Changes to a minibinder against a bacterial SCP2 domain-containing protein

The surface covered by the binder lay toward the C-terminal end of the target, a bacterial SCP2 domain-containing protein. It was mostly helical, with a short strand and adjoining loops, and it mixed methionines, prolines and aliphatic side chains with polar ones. The binder was a 68-residue minibinder. All structures and binding effects described here were computed, not measured.

Target sequence: MARLFTRELIDESIEVCNSDPAHLERAKLLTGKVILRALDCPGGTDVSVTYTFAGGKCEGYDFVEEPAPAPLRDKPFKPMLDGLARITANYGTFVKLDKGEIEPAAALNSPDYKIEGNMVMLMPLMQAVTSWTEKVRAVPKEY

Starting binder: QESALEKFLKKLAAKNYDFASPNFSESLKQKILREAKELLSEEEYKLFSDSFKHPPDFAITMAFVKNQ

Predicted starting complex, target first:
Amino acid sequence: MARLFTRELIDESIEVCNSDPAHLERAKLLTGKVILRALDCPGGTDVSVTYTFAGGKCEGYDFVEEPAPAPLRDKPFKPMLDGLARITANYGTFVKLDKGEIEPAAALNSPDYKIEGNMVMLMPLMQAVTSWTEKVRAVPKEY
Amino acid sequence: QESALEKFLKKLAAKNYDFASPNFSESLKQKILREAKELLSEEEYKLFSDSFKHPPDFAITMAFVKNQ
Repeated sequence: MARLFTRELIDESIEVCNSDPAHLERAKLLTGKVILRALDCPGGTDVSVTYTFAGGKCEGYDFVEEPAPAPLRDKPFKPMLDGLARITANYGTFVKLDKGEIEPAAALNSPDYKIEGNMVMLMPLMQAVTSWTEKVRAVPKEY
Repeated sequence: QESALEKFLKKLAAKNYDFASPNFSESLKQKILREAKELLSEEEYKLFSDSFKHPPDFAITMAFVKNQ
């Protein structure tokens, strides 16, 4: 079983979501790039994943992993140039979200959970992110 | 600078409604949708109404707007 925020789990997650018609319908308005950054992952790394979406389908991703605290933490986010949104949190917070121990709205009250992006574009993003999270929760994985 | 949709979302966020609550009444939902239809363009209204019809997802959007 693959760990959260590894290439292996991301590949499986993409396959599960891309092959699910109900997910694709909920995510159909999502077109663009979304960046997820997980800080202080197991093994002492930070991970940045840039997903590319077209009509809710994930067409691929770019994966960066660097020893923590990584230079990727200092990269500015340039809206619309770098993507629709960038979501950053500690690895432990993403684990809680994946286990369903916290919901995304509650995570926004956490000081380490940050969303950068345009609030208008957030609406189709959140539908897609919620659907993605629900489908990925069912994928067997390690933490 | 600020779109009609952005203004409307901020107005809703300031109301502090619990959009995910089972007690969030249908009459209030219809009032909000009617107001949105009057204030937003056709394209903005469709985007808003599609999101608004999924209360747990829309609650996340409201939380984000409040934290801006």

On the target, the helical part of this surface comprised P104, A105, L108 and a stretch from M119 to T130, with the strand at K114 to E116. Every change was made in the binder, on the best design so far, called the working design.

Design 1. The change was L9I, in helix 1. The starting binder could not be placed reliably on the target, so L9 had no assignable partners. When L9I was modeled, the complex was stabilized, and this became the working design. I9 lay against target M119 and M123. Both side chains are hydrophobic and equal in size, so the branching of isoleucine probably fitted these methionines better.

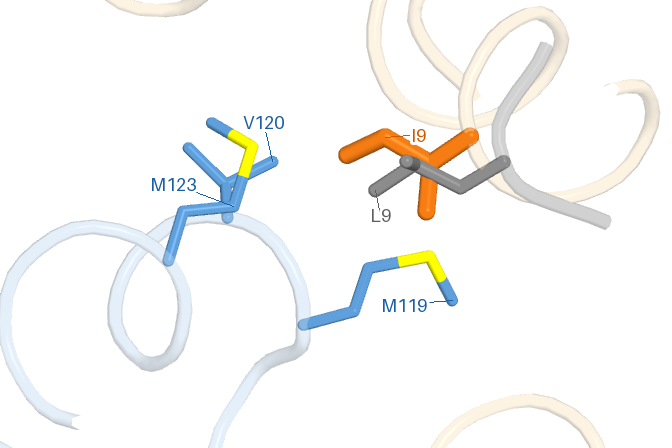
L9I, with the old side chain in gray, the new one in orange, and target M119, V120 and M123 in blue. The close-ups each come from a single predicted structure, whose polar contacts are dashed; the text follows the consensus of the predictions, so the two can differ.

Design 2. Next came L47I in helix 3 and D57E in helix 4. L47 had touched target M123, while D57 had formed a salt bridge with target R26 and rested against target Q127. The pair hurt predicted binding and was dropped. No dependable placement emerged. The extra methylene of glutamate may have displaced the charge, but the changes could not be separated.

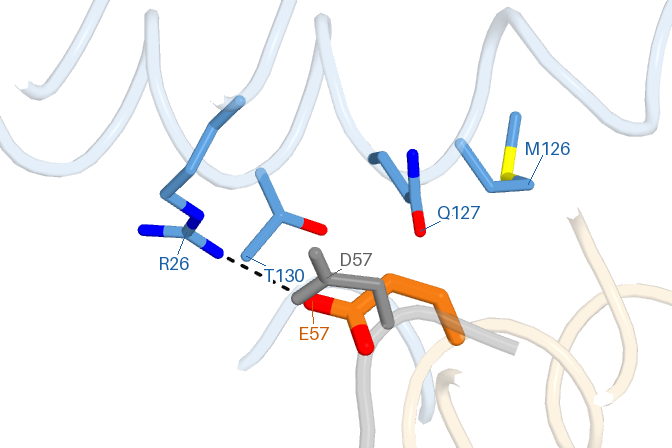
D57E, shown with target R26, M126, Q127 and T130.

Design 3. L5S in helix 1 was combined with D50N in helix 3. L5 had leaned on target V120 and M123, and D50 on target L29. Predicted binding afterward was weaker, and the working design stood. The binder's position became uncertain. A small, polar serine would cover the hydrophobic patch poorly, although removing the charge at binder position 50 may also have mattered.

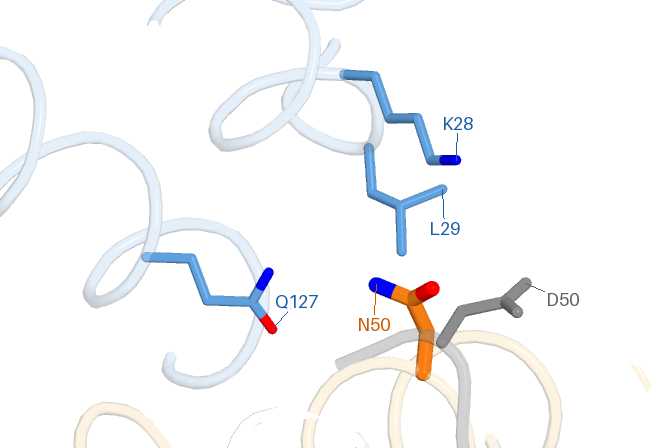
D50N, shown with target K28, L29 and Q127.

Design 4. This design carried S51M in helix 3 and I60F in helix 4. S51 had contacted target M123, and I60 had sat against target P104 and M126. When the pair was modeled, the complex was destabilized, so neither change was kept. There was no trustworthy arrangement to inspect. Both changes added bulk at existing contacts, which made crowding one possible cause.

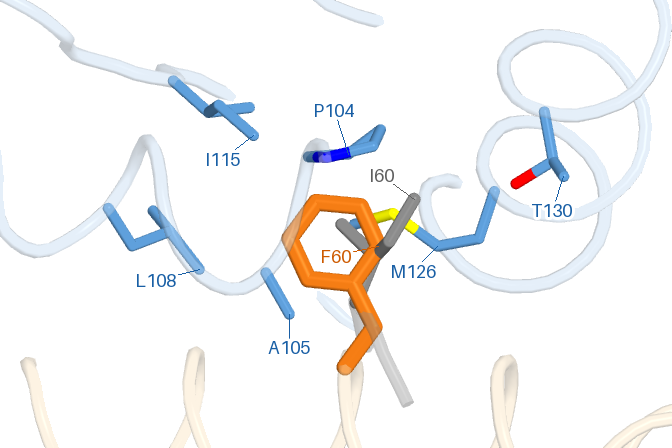
I60F among target P104, A105, L108, I115, M126 and T130.

Design 5. P56K and T61I both fell in helix 4. P56 had no consistent partner, and T61 had only brushed target M119, L122, M123 and M126. Together they helped predicted binding and entered the working design. I61 settled against target L122, M123 and M126, while K56 found no lasting contact. Binder D57 gained a hydrogen bond to target T130, and binder D50 and F58 left target L29 and M123, respectively. Replacing a hydroxyl with more hydrocarbon plausibly suited this nonpolar surface, though removing the proline could have contributed.

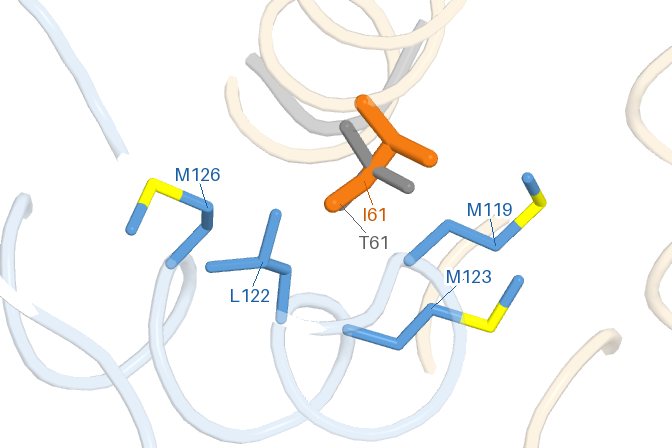
T61I beside target M119, L122, M123 and M126.

Design 6. N67P altered the end of helix 4, where N67 had hydrogen-bonded to the backbone of target L108. Computed binding was much weaker, and the change was discarded. The binder no longer had a well-defined position. Proline cannot donate a hydrogen bond and tends to disrupt the later turns of a helix, and either property could have been responsible.

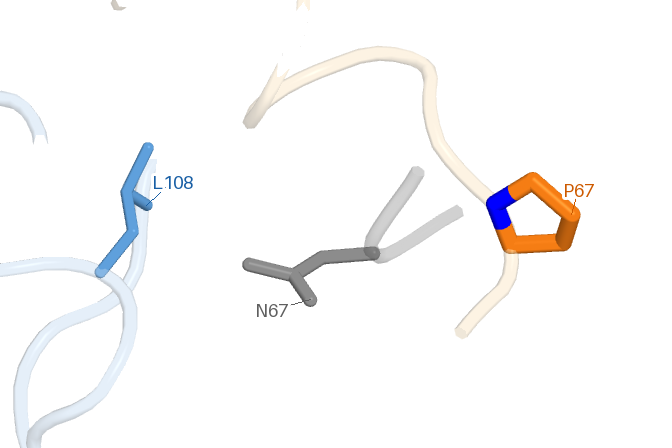
N67P, with the variant overlaid on the earlier design's pose, beside target L108.

Design 7. F48Y in helix 3 came with A59L in helix 4. F48 had grazed target M123, and A59 had grazed target A105. In the model, the complex was strongly destabilized, and the working design stayed as it was. No reliable placement remained, and the faint earlier contacts did not explain so large a loss. There may have been little room for the added hydroxyl or the larger leucine.

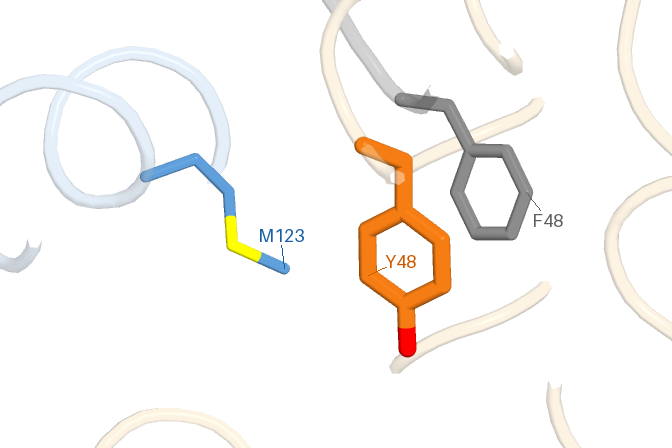
F48Y, shown with target M123.

Design 8. The changes were S51V in helix 3 and F64G in helix 4. S51 had touched target M123, and F64 had lain across target I115, M119 and L122. This pair greatly helped predicted binding and was carried forward. V51 reached target M123 and M126, whereas G64 only skimmed target L108, I115 and M119. Binder E6, I9 and K10 came off target M119. Binder I9 and F48 now met target V120 and M123, respectively, and binder D57 hydrogen-bonded to target Q127. Valine probably suited the methionines, and losing the ring may have let the binder reseat, but neither effect was isolated.

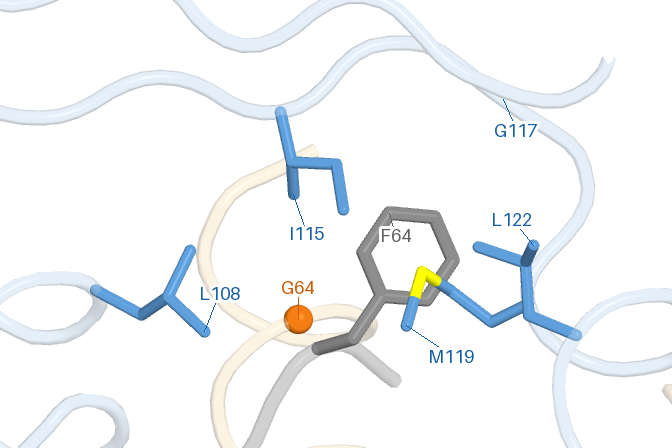
F64G among target L108, I115, G117, M119 and L122.

Design 9. I60F and A63L were made in helix 4. I60 had contacted target P104 and M126, and A63 target A105 and L108. Binding was predicted to be weaker, and both were set aside. F60 spread onto target A105, L108, I115 and M119 as well, while L63 kept only target L108. Binder K56 gained a salt bridge to target E103, but binder L5 left target M123, and binder N67 lost its packing against target L108 and a hydrogen bond to the backbone of target Y113. The added bulk seemed to win local contact at the expense of the fit elsewhere.

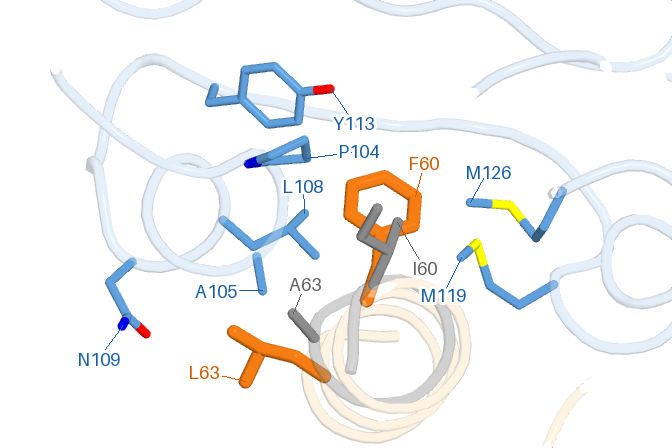
I60F and A63L, with target residues including P104, A105, L108, M119 and M126.

Design 10. L47I in helix 3 was paired with M62I in helix 4. L47 had by now been resting on target P124, and M62 had no persistent target contact. When these were modeled, the complex was stabilized, giving a new working design. I47 stayed on target P124, and I62 still lacked a steady partner. Binder K56 formed a salt bridge with target E103, binder I60 reached target A105, and binder I61 traded target L122 for M119. Binder F48 loosened from target M123, and binder V51 from target M126. A subtle repacking seemed likely, and either change could have caused it.

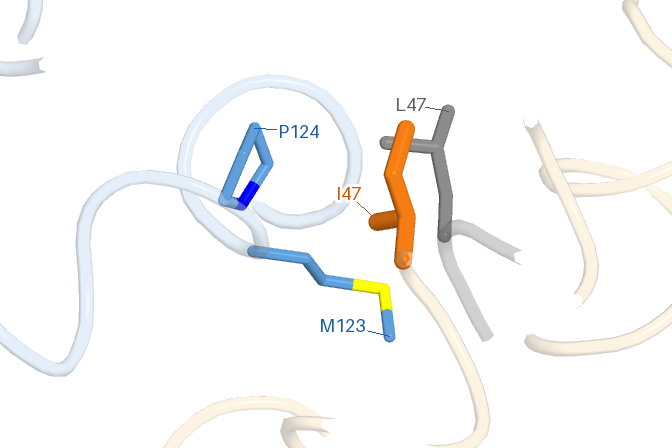
L47I beside target M123 and P124.

Design 11. H54Q, in a loop, accompanied G64F in helix 4. H54 had lightly touched target Q127, and G64 had just reached target L108 and M119. The combination badly hurt predicted binding and was rejected. Q54 held no regular contact, while F64 pressed against target I115, G117, M119 and L122. Binder E6 and I9 returned to target M119, binder L5 and I9 left target V120, and E6 lost its hydrogen bond to target N118. This partly reversed the shift in design 8, suggesting that the ring displaced helix 1, although H54Q could have shared the cost.

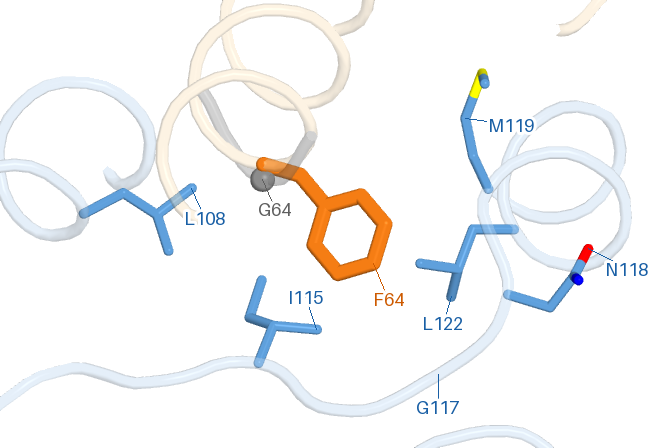
G64F among target L108, I115, G117, N118, M119 and L122.

Design 12. I47V shortened the helix 3 side chain that had rested on target P124. Predicted binding was about the same, and the working design retained I47. V47 made only glancing contact with target M123 and P124. The closer packing provided by isoleucine's extra carbon apparently mattered little.

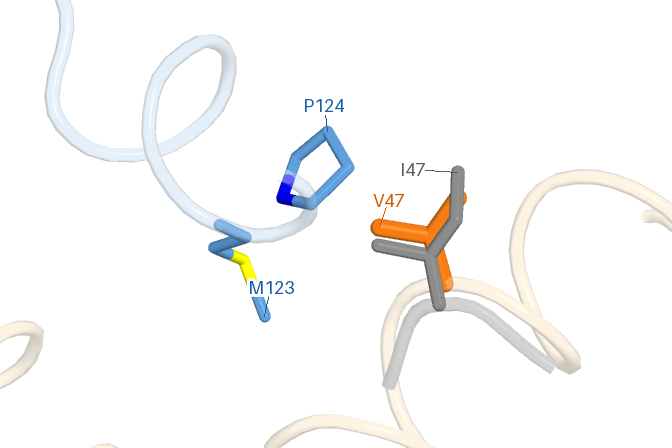
I47V beside target M123 and P124.

Design 13. L5K was made alone in helix 1, where L5 had covered target V120 and M123. The modeled complex was greatly destabilized, so leucine stayed. K5 still touched target V120 but not M123, and binder D57 lost its hydrogen bond to target Q127. A charged side chain was probably a poor match for this hydrophobic patch, a reading consistent with the polar serine in design 3.

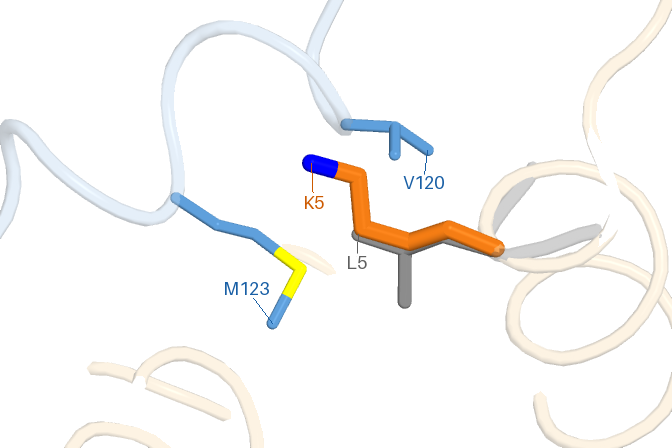
L5K, shown with target V120 and M123.

Design 14. N67Y and Q68L changed the binder's C-terminus. N67 had hydrogen-bonded to the backbone of target L108, and Q68 to that of target I115 and G117. They hurt computed binding severely and were not kept. The binder could not be positioned with any certainty. Side-chain amides pair readily with exposed backbone, and leucine and the bulky tyrosine probably could not reproduce that pairing.

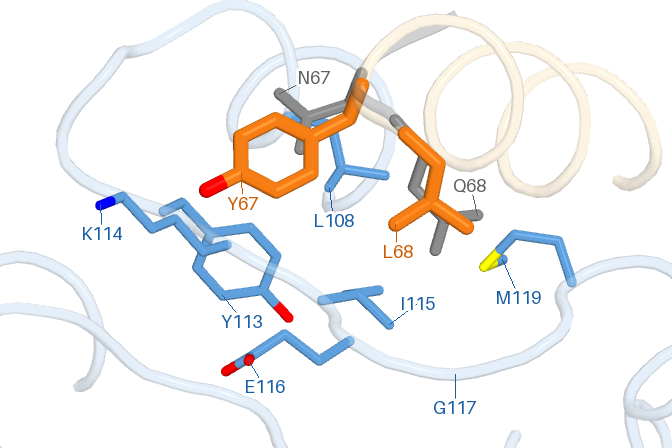
N67Y and Q68L, with the variant overlaid on the earlier design's pose, near target residues including L108, I115 and G117.

Design 15. N67Y was paired with Q68M, replacing the same amides that had bonded to the backbone of target L108, I115 and G117. Expected binding was far weaker, and the working design was unchanged. Again no clear placement resulted. A more flexible nonpolar residue at binder position 68 apparently did not make up for the missing amides.

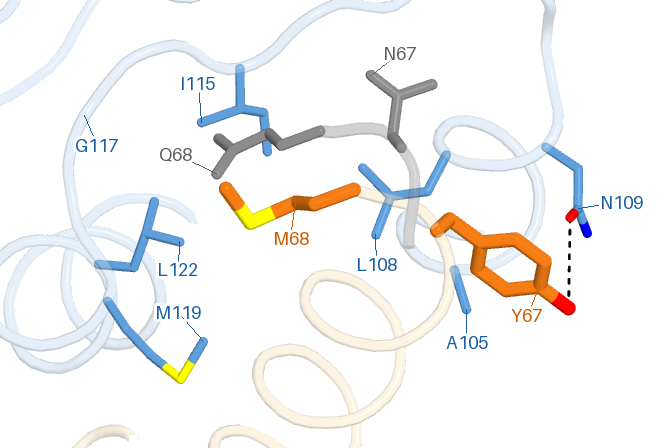
N67Y and Q68M, with target residues including L108, N109, I115 and G117.

Design 16. E6Q in helix 1 came with I47L in helix 3. E6 had hydrogen-bonded to target N118 and touched target V120, and I47 had contacted target P124. When they were modeled, the complex was sharply destabilized, and both were dropped. Q6 stayed against target V120 without the hydrogen bond, and L47 remained on target P124. Binder I9 left target V120, while binder I61 regained target L122. The carboxylate may have been the better hydrogen-bond acceptor, but I47L also undid part of design 10, so the cause remained unresolved.

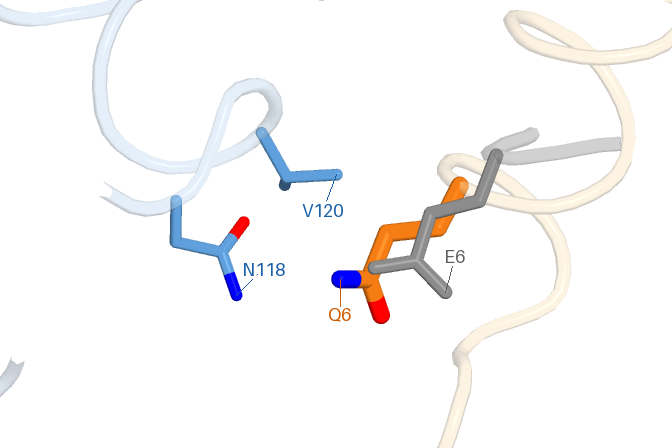
E6Q beside target N118 and V120.

Design 17. Q68M was then tried alone, at the terminal residue that had bonded to the backbone of target I115 and G117. It hurt predicted binding, and glutamine was retained. M68 lay along target I115 through M119 without those hydrogen bonds, so broader packing seemed an inadequate substitute. The loss was smaller than in design 15, implying that N67Y had added a cost of its own there.

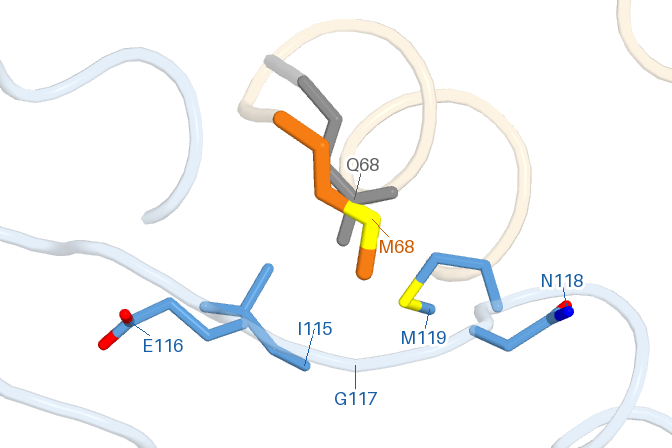
Q68M alongside target I115, E116, G117, N118 and M119.

Design 18. E6I in helix 1 was combined with F48L in helix 3. E6 had bonded to target N118 and leaned on target V120, while F48 had scarcely reached target M123. Predicted binding was weaker, and neither change was adopted. I6 contacted target V120 alone, and L48 sat against target M123. Binder I61 gained target L122, but binder K56 lost its salt bridge to target E103, and binder I60 left target A105. As in design 16, the missing bond to target N118 was a plausible cause, confounded by a second change.

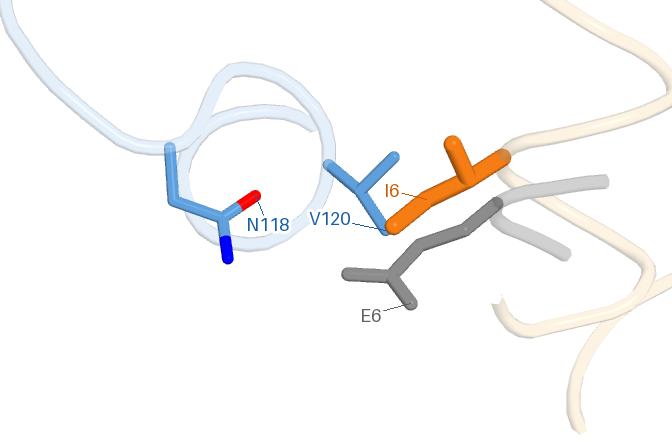
E6I beside target N118 and V120.

The best overall was design 10, which carried L9I, L47I, S51V, P56K, T61I, M62I and F64G. Its predicted binding was far better than that of the starting binder, and its interface was modeled with confidence.

Final binder: QESALEKFIKKLAAKNYDFASPNFSESLKQKILREAKELLSEEEYKIFSDVFKHPKDFAIIIAGVKNQ

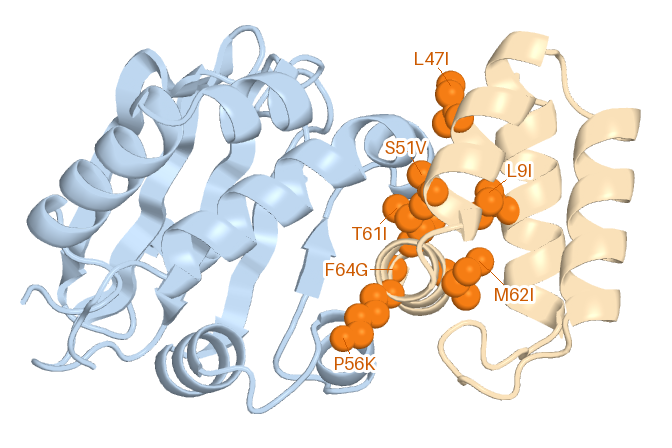
The whole final complex, with the target in pale blue, the binder in pale orange, and side chains that differ from the start as orange spheres.

The predictions favored a core of aliphatic side chains over target M119, V120, M123 and M126, supplied by binder L5, I9, V51, I61 and V65. Single changes supported leucine over lysine at position 5 and isoleucine over leucine at position 9. Binder I60 and A63 covered target P104, A105 and L108, and at binder position 47, beside target P124, isoleucine and valine served about equally. Glycine was favored over phenylalanine at binder position 64, though only in paired changes.

Around that core, the predictions favored specific polar partners: binder E6 for target N118, binder K56 for target E103, and binder D57 for target Q127 and T130. They also favored the amides of binder N67 and Q68 against the backbone of target L108, I115 and G117. They argued against a charge on the hydrophobic patch at binder position 5, proline or tyrosine at 67, and trading the hydrogen bonds at 68 for nonpolar contact. Less certainly, since the changes came in pairs, they argued against removing the carboxylate at binder position 6 and against bulky side chains at 59, 60, 63 and 64, even where these touched more of the target.